Interviewer: The target is a PcfJ domain-containing protein from Avibacterium endocarditidis, possibly just one domain of it: MVERSELWHRRLLEEQQRREDEIHQQQLLKSWDGYIPYYKIKEVEFTALTTGKALYEEGQRMRHCIFTYTERCHAGCYLVFSVKYAEKLGKEVKQHYSTLGLYRNKQNQQWQIEQHRGKSNQSVSQYLEYIAKQFCLVLNDSLCVNNQAKMN

The starting design is an 89-residue minibinder: GNLRERVFNLAKEGLDKFIELAKDKEKAENYYSELMEILVDVAKEELSEEEAQELANMVTYRLYIGVGKGRSEEFILAIADRIIRKYLN

Where do they meet?

Designer: Binder helix 2 lies against the target's Arg63 loop, Tyr69 and Ser120. Helix 3 reaches target Tyr56, Gln60 and Thr68, while helix 4 follows the target helix carrying Leu13, Gln17 and Asp21. Every structure and binding outcome here is computed, not measured. Each design mutates the incumbent, the best binder so far, and is compared with it.

Interviewer: Suppose S33G and E54D are introduced together. What happens to binding?

Designer: It is predicted to weaken sharply. Binder Ser33 hydrogen-bonds to the target's Arg63 backbone and rests against Ser120; glycine hardly reaches either. Asp54 gains a hydrogen bond to target Tyr56, but binder Val40 and Glu49 lose hold of Arg63. Glycine may also loosen the helix, though the mutations' effects can't be separated.

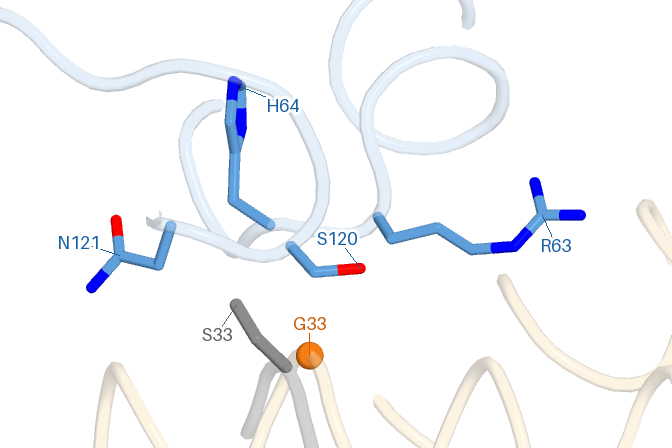
S33G near target Arg63 and Ser120, with the old side chain gray, the new one orange and target residues blue. Only one of the repeated predictions is pictured each time, with dashes for its possible hydrogen bonds; some don't hold up in repeat predictions, and the text doesn't count them.

Interviewer: How would you categorise E54K alone?

Designer: Affinity-enhancing, by prediction, so it becomes the incumbent. Glutamate and lysine alike only graze target Gln60 from helix 3, so direct contacts don't explain the gain.

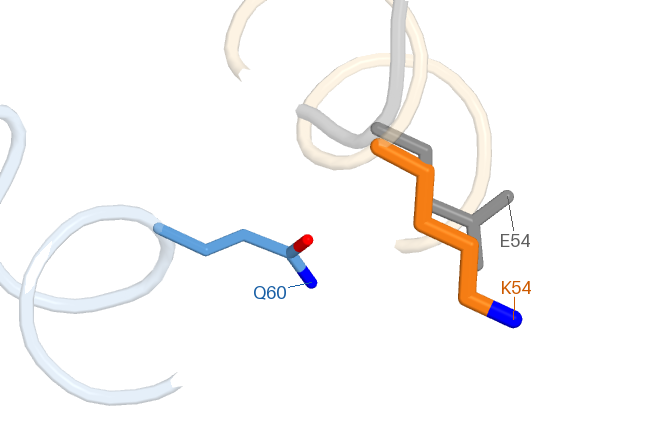
E54K beside target Gln60.

Interviewer: Does Y32F make the binder less effective?

Designer: No, it is predicted to be about equally effective, and the incumbent stays. Either ring sits against target His64 and Cys65, suggesting the hydroxyl is dispensable, although binder Glu29 loses its hydrogen bond to target Gln115.

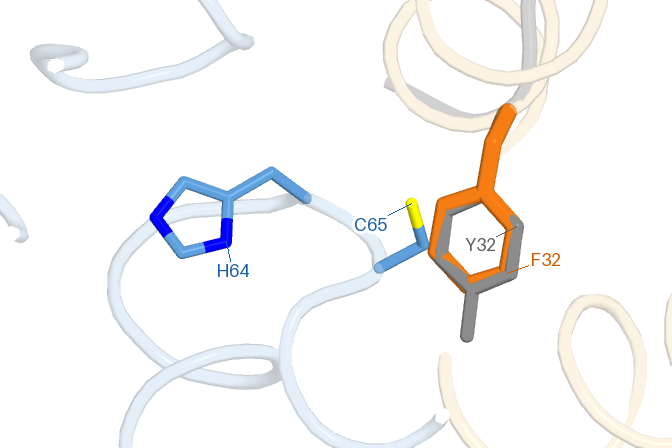
Y32F with target His64 and Cys65.

Interviewer: What if K25Y is introduced?

Designer: Probably little change in predicted binding, and it isn't kept. Binder Lys25 sits near the similarly charged target Arg72. Tyrosine removes that pairing but finds no lasting contact. Elsewhere, binder Glu74 gains a hydrogen bond to target His9.

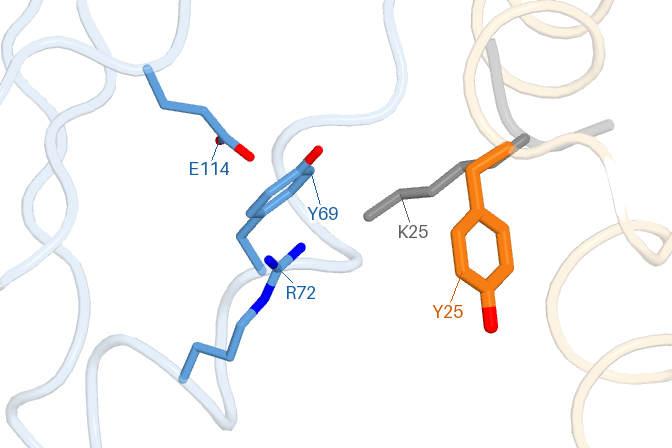
K25Y near target Tyr69, Arg72 and Glu114.

Interviewer: Which category fits E29L?

Designer: Strongly affinity-reducing, as modelled. Binder Glu29, in helix 2, touches target Cys65 and hydrogen-bonds to Tyr69 and Gln115. Leucine keeps the Cys65 contact but cannot hydrogen-bond through its side chain, which probably accounts for the loss.

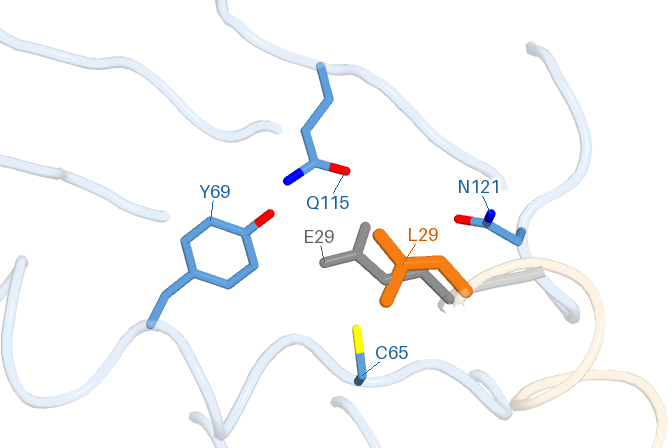
E29L among target Cys65, Tyr69 and Gln115.

Interviewer: Is the binder less effective with Y61R?

Designer: Yes, far less, according to the prediction. Binder Tyr61, in helix 3, nestles against target His24, Phe67 and Thr68. With arginine the binder adopts a different pose, and this residue meets target Tyr35 and Ile36 instead. A flexible, charged side chain apparently cannot replace the ring as an anchor.

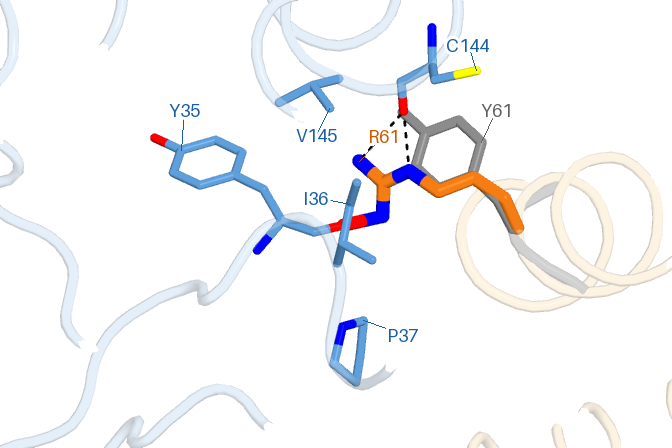
Y61R near target Tyr35 and Ile36, with the old binder overlaid on the new pose.

Interviewer: Suppose we take E29H. What follows?

Designer: Binding is expected to weaken. Histidine still touches target Cys65 but, though polar, misses Glu29's hydrogen bonds to Tyr69 and Gln115. Together with leucine, this suggests the spot needs glutamate's reach and acceptor oxygens.

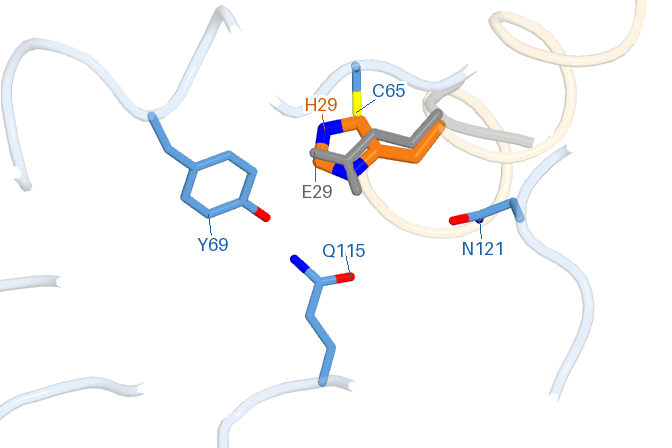
E29H with target Cys65, Tyr69 and Gln115.

Interviewer: Categorise E37Q with R82A.

Designer: Strongly affinity-reducing, in the prediction. Binder Glu37, in helix 2, forms a salt bridge with target Arg63 and a hydrogen bond to Ser120; glutamine holds only Arg63, without the charge. In helix 4, alanine gives up Arg82's salt bridge to target Asp21. Either loss could contribute.

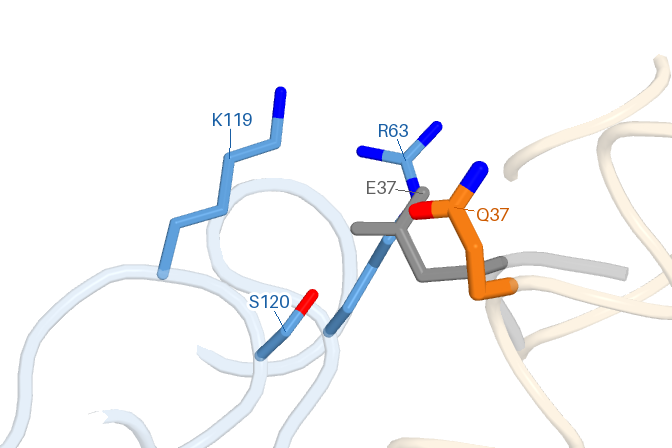
E37Q near target Arg63 and Ser120.

Interviewer: Do E37M and R82E together make it less effective?

Designer: Yes, predicted binding falls. Binder Met37 scarcely reaches target Arg63, and Glu82 puts a negative charge beside target Asp21. The salt bridges go again, though the contacts don't explain why this pair costs less than the previous one.

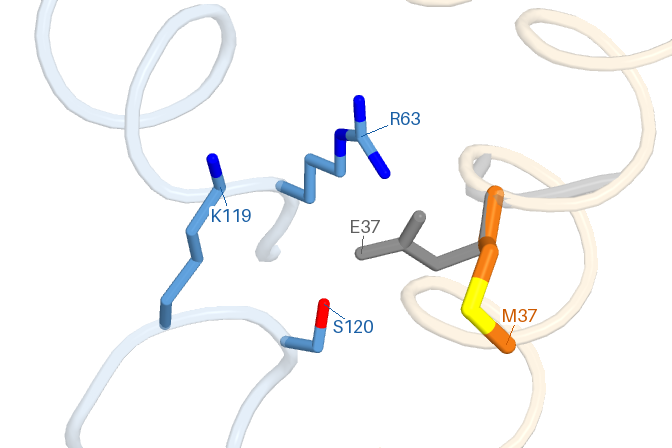
E37M near target Arg63 and Ser120.

Interviewer: What would K23E with V40I do?

Designer: Predicted binding improves, and both mutations join the incumbent. Binder position 23, in a loop, has no steady target contact either way. In helix 2, Ile40 leans on target Arg63 as valine does, while binder Gln53 loses its hydrogen bond to that arginine. Isoleucine's extra carbon may fit better, but neither mutation can be credited alone.

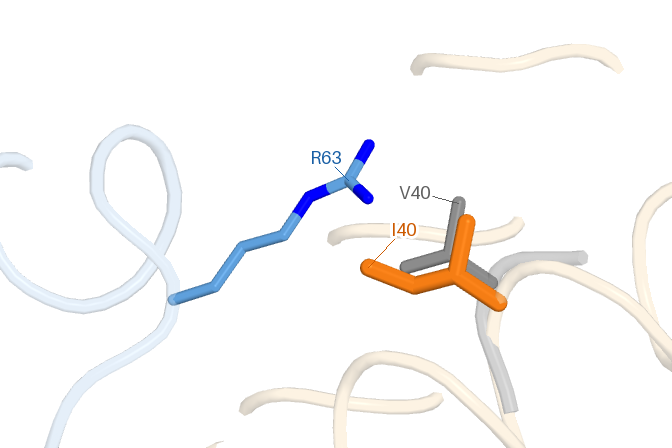
V40I beside target Arg63.

Interviewer: Where does R82V fall?

Designer: It is computed to be affinity-reducing. Binder Arg82 hydrogen-bonds to target Gln17 and pairs with Asp21, whereas valine only brushes Gln17. This mutation stands alone, so a long, positive side chain does seem useful here.

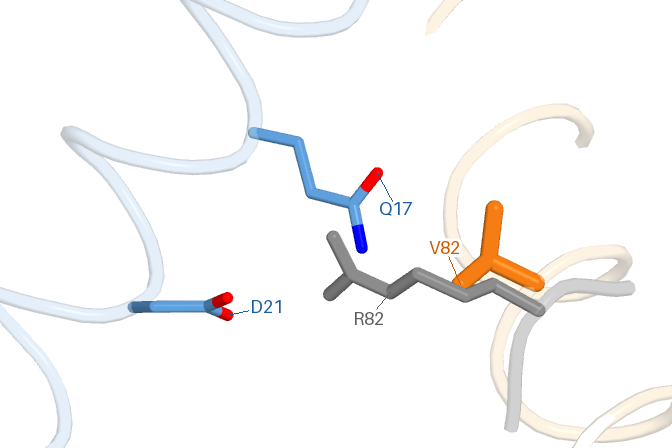
R82V with target Gln17 and Asp21.

Interviewer: Does F75L make the binder less effective?

Designer: No, it is predicted to be more effective, and becomes the incumbent. Like phenylalanine, Leu75 in helix 4 lies against target Leu13, Gln16, Gln17 and Glu20. Binder Glu74 now packs against target Leu13 and binder Arg71 against Glu20, although binder Lys69 loses its salt bridge to Glu20. Binder Gln53 regains its bond to target Arg63. The smaller side chain may let the helices settle together.

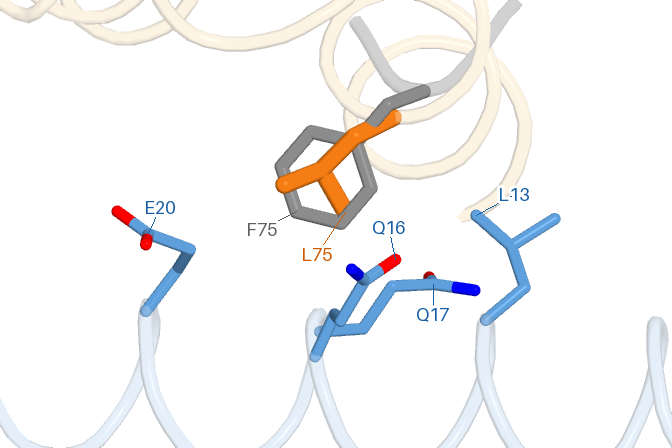
F75L against target Leu13, Gln16, Gln17 and Glu20.

Interviewer: Suppose M36Q and Q53Y go in together. What happens?

Designer: Binding would probably weaken, the prediction says. Both binder positions flank target Arg63. Gln36 keeps methionine's contact and adds a hydrogen bond to the target's His64 backbone; Tyr53 keeps glutamine's bond to Arg63 and adds packing there and on Gln60. However, binder Glu49 loses its Arg63 salt bridge and Glu37 its packing on target Ser120. The additions may displace better interactions.

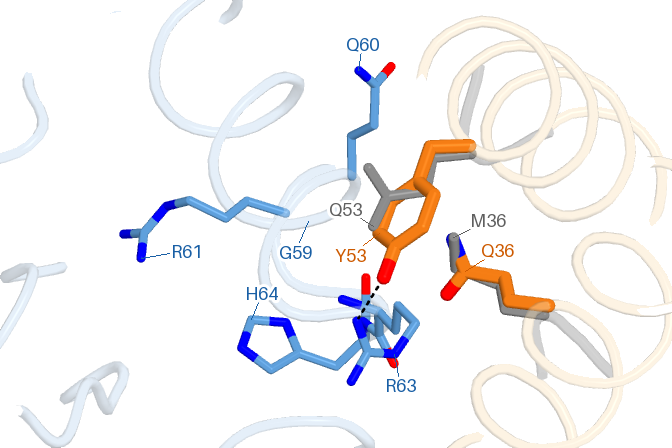
M36Q and Q53Y around target Gln60, Arg63 and His64.

Interviewer: How do you categorise I40D with E74H?

Designer: Strongly affinity-reducing, as computed. Binder Asp40 abandons isoleucine's contact with target Arg63, despite carrying the opposite charge to it. His74 loses glutamate's hold on target His9 and Leu13. The pose shifts, and binder Glu37 also lets go of Arg63. Either mutation might be responsible.

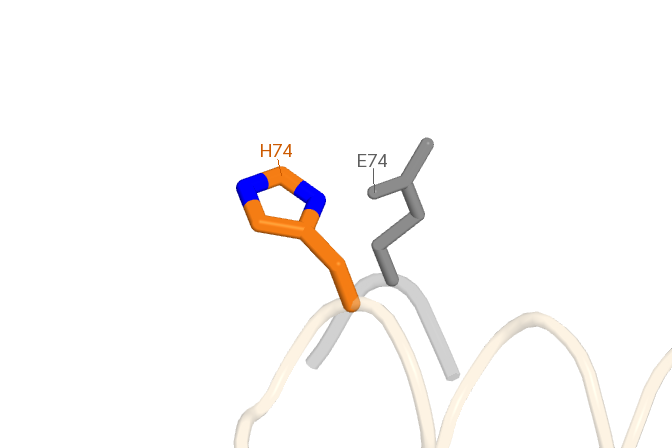
E74H, with the old binder overlaid on the new pose and no target residue near enough to draw.

Interviewer: Is it less effective with M36K and E74L?

Designer: Yes, weaker binding is predicted. Binder Lys36 adds hydrogen bonds to the target backbone at Gly59 and His64, but brings a positive charge to methionine's place against Arg63. Leu74 keeps touching target Leu13 but loses glutamate's bond to His9. Each is a plausible cost.

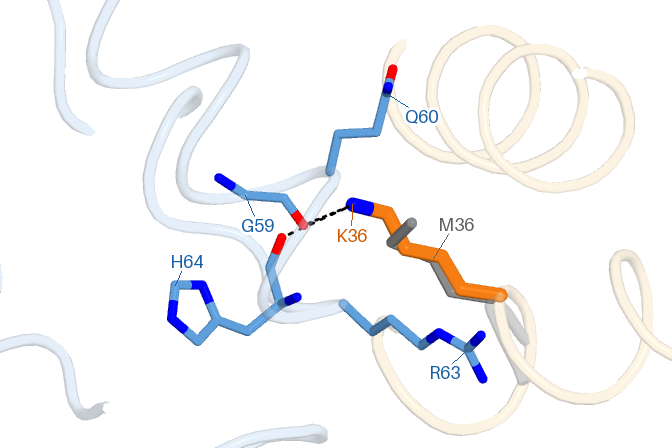
M36K near target Gly59, Arg63 and His64.

Interviewer: What happens with R62M?

Designer: Probably little change in modelled binding, so the incumbent stays. This helix 3 position trades a salt bridge with target Asp21 for packing against His24, perhaps an even exchange.

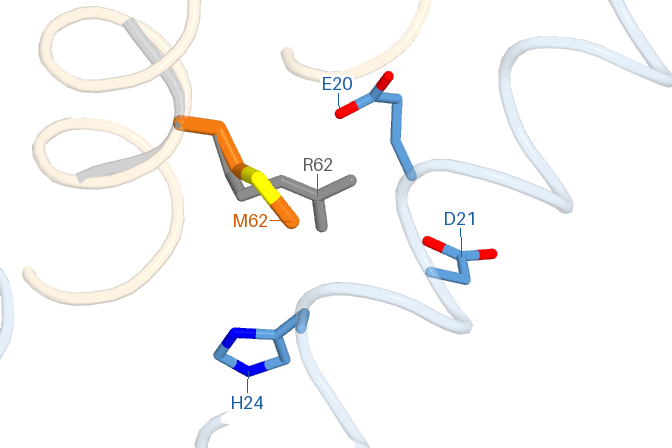
R62M with target Asp21 and His24.

Interviewer: And the category for A78H?

Designer: Predicted affinity-neutral, and not kept. In helix 4, histidine extends alanine's contact with target Leu13 to Gln17. Meanwhile binder Arg82 loses its salt bridge to target Asp21 and binder Leu75 its contact with Glu20, possibly cancelling the gain.

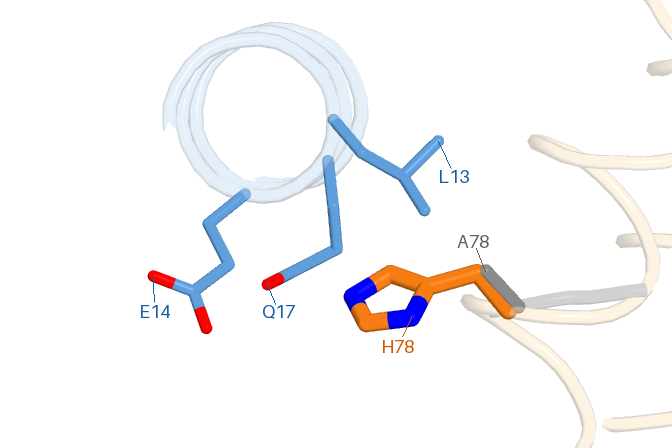
A78H beside target Leu13 and Gln17.

Interviewer: Does N57L make the binder less effective?

Designer: Yes, by prediction. Binder Asn57, in helix 3, fits against target Tyr56 and Gln60 and hydrogen-bonds to the Tyr56 backbone. Leucine keeps the packing and adds target Gly59, but forfeits that bond, which seems to matter more.

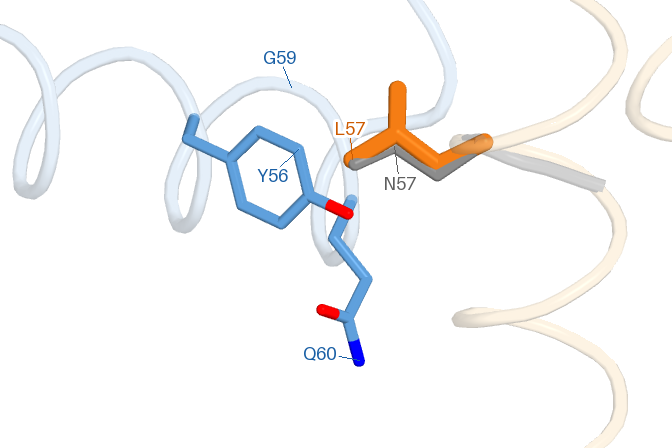
N57L among target Tyr56, Gly59 and Gln60.

Interviewer: Which design comes out best overall?

Designer: The one carrying E54K, K23E, V40I and F75L. Its interface is confidently modelled, and it is predicted to bind far better than the start. Its sequence is: GNLRERVFNLAKEGLDKFIELAEDKEKAENYYSELMEILIDVAKEELSEEEAQKLANMVTYRLYIGVGKGRSEELILAIADRIIRKYLN

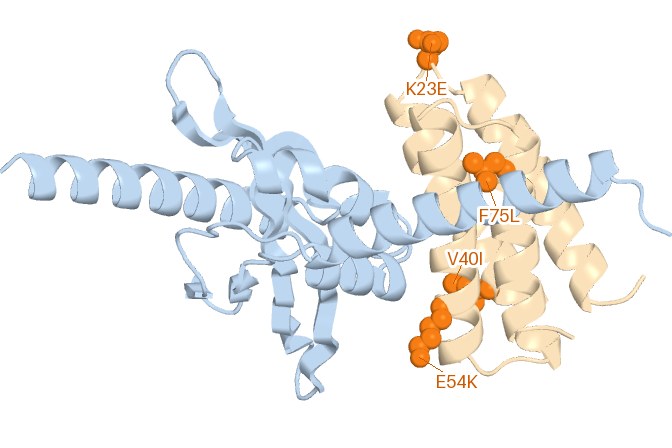
The final complex, target pale blue and binder pale orange, with side chains that differ from the start as orange spheres.

Interviewer: So what does this target want from a binder?

Designer: The clearest predictions favor an aromatic ring at binder position 61, against target His24, Phe67 and Thr68, and well-placed polar groups: binder Glu29 for target Tyr69 and Gln115, binder Asn57 for the Tyr56 backbone, and binder Arg82 for Gln17 and Asp21. They prefer leucine to phenylalanine at binder position 75, and lysine to glutamate at 54.

Around target Arg63, they favor binder Ser33, the acidic Glu37 and Glu49, and the nonpolar Met36 and Ile40, with binder Glu74 reaching target His9 farther away. That evidence is less direct, since it comes from paired mutations. Binder positions 25, 32, 62 and 78 tolerate the substitutions tried.

The predictions argue against arginine at binder position 61, against nonpolar replacements at 29, 57 and 82, and against adding contacts that disturb the existing grip on target Arg63.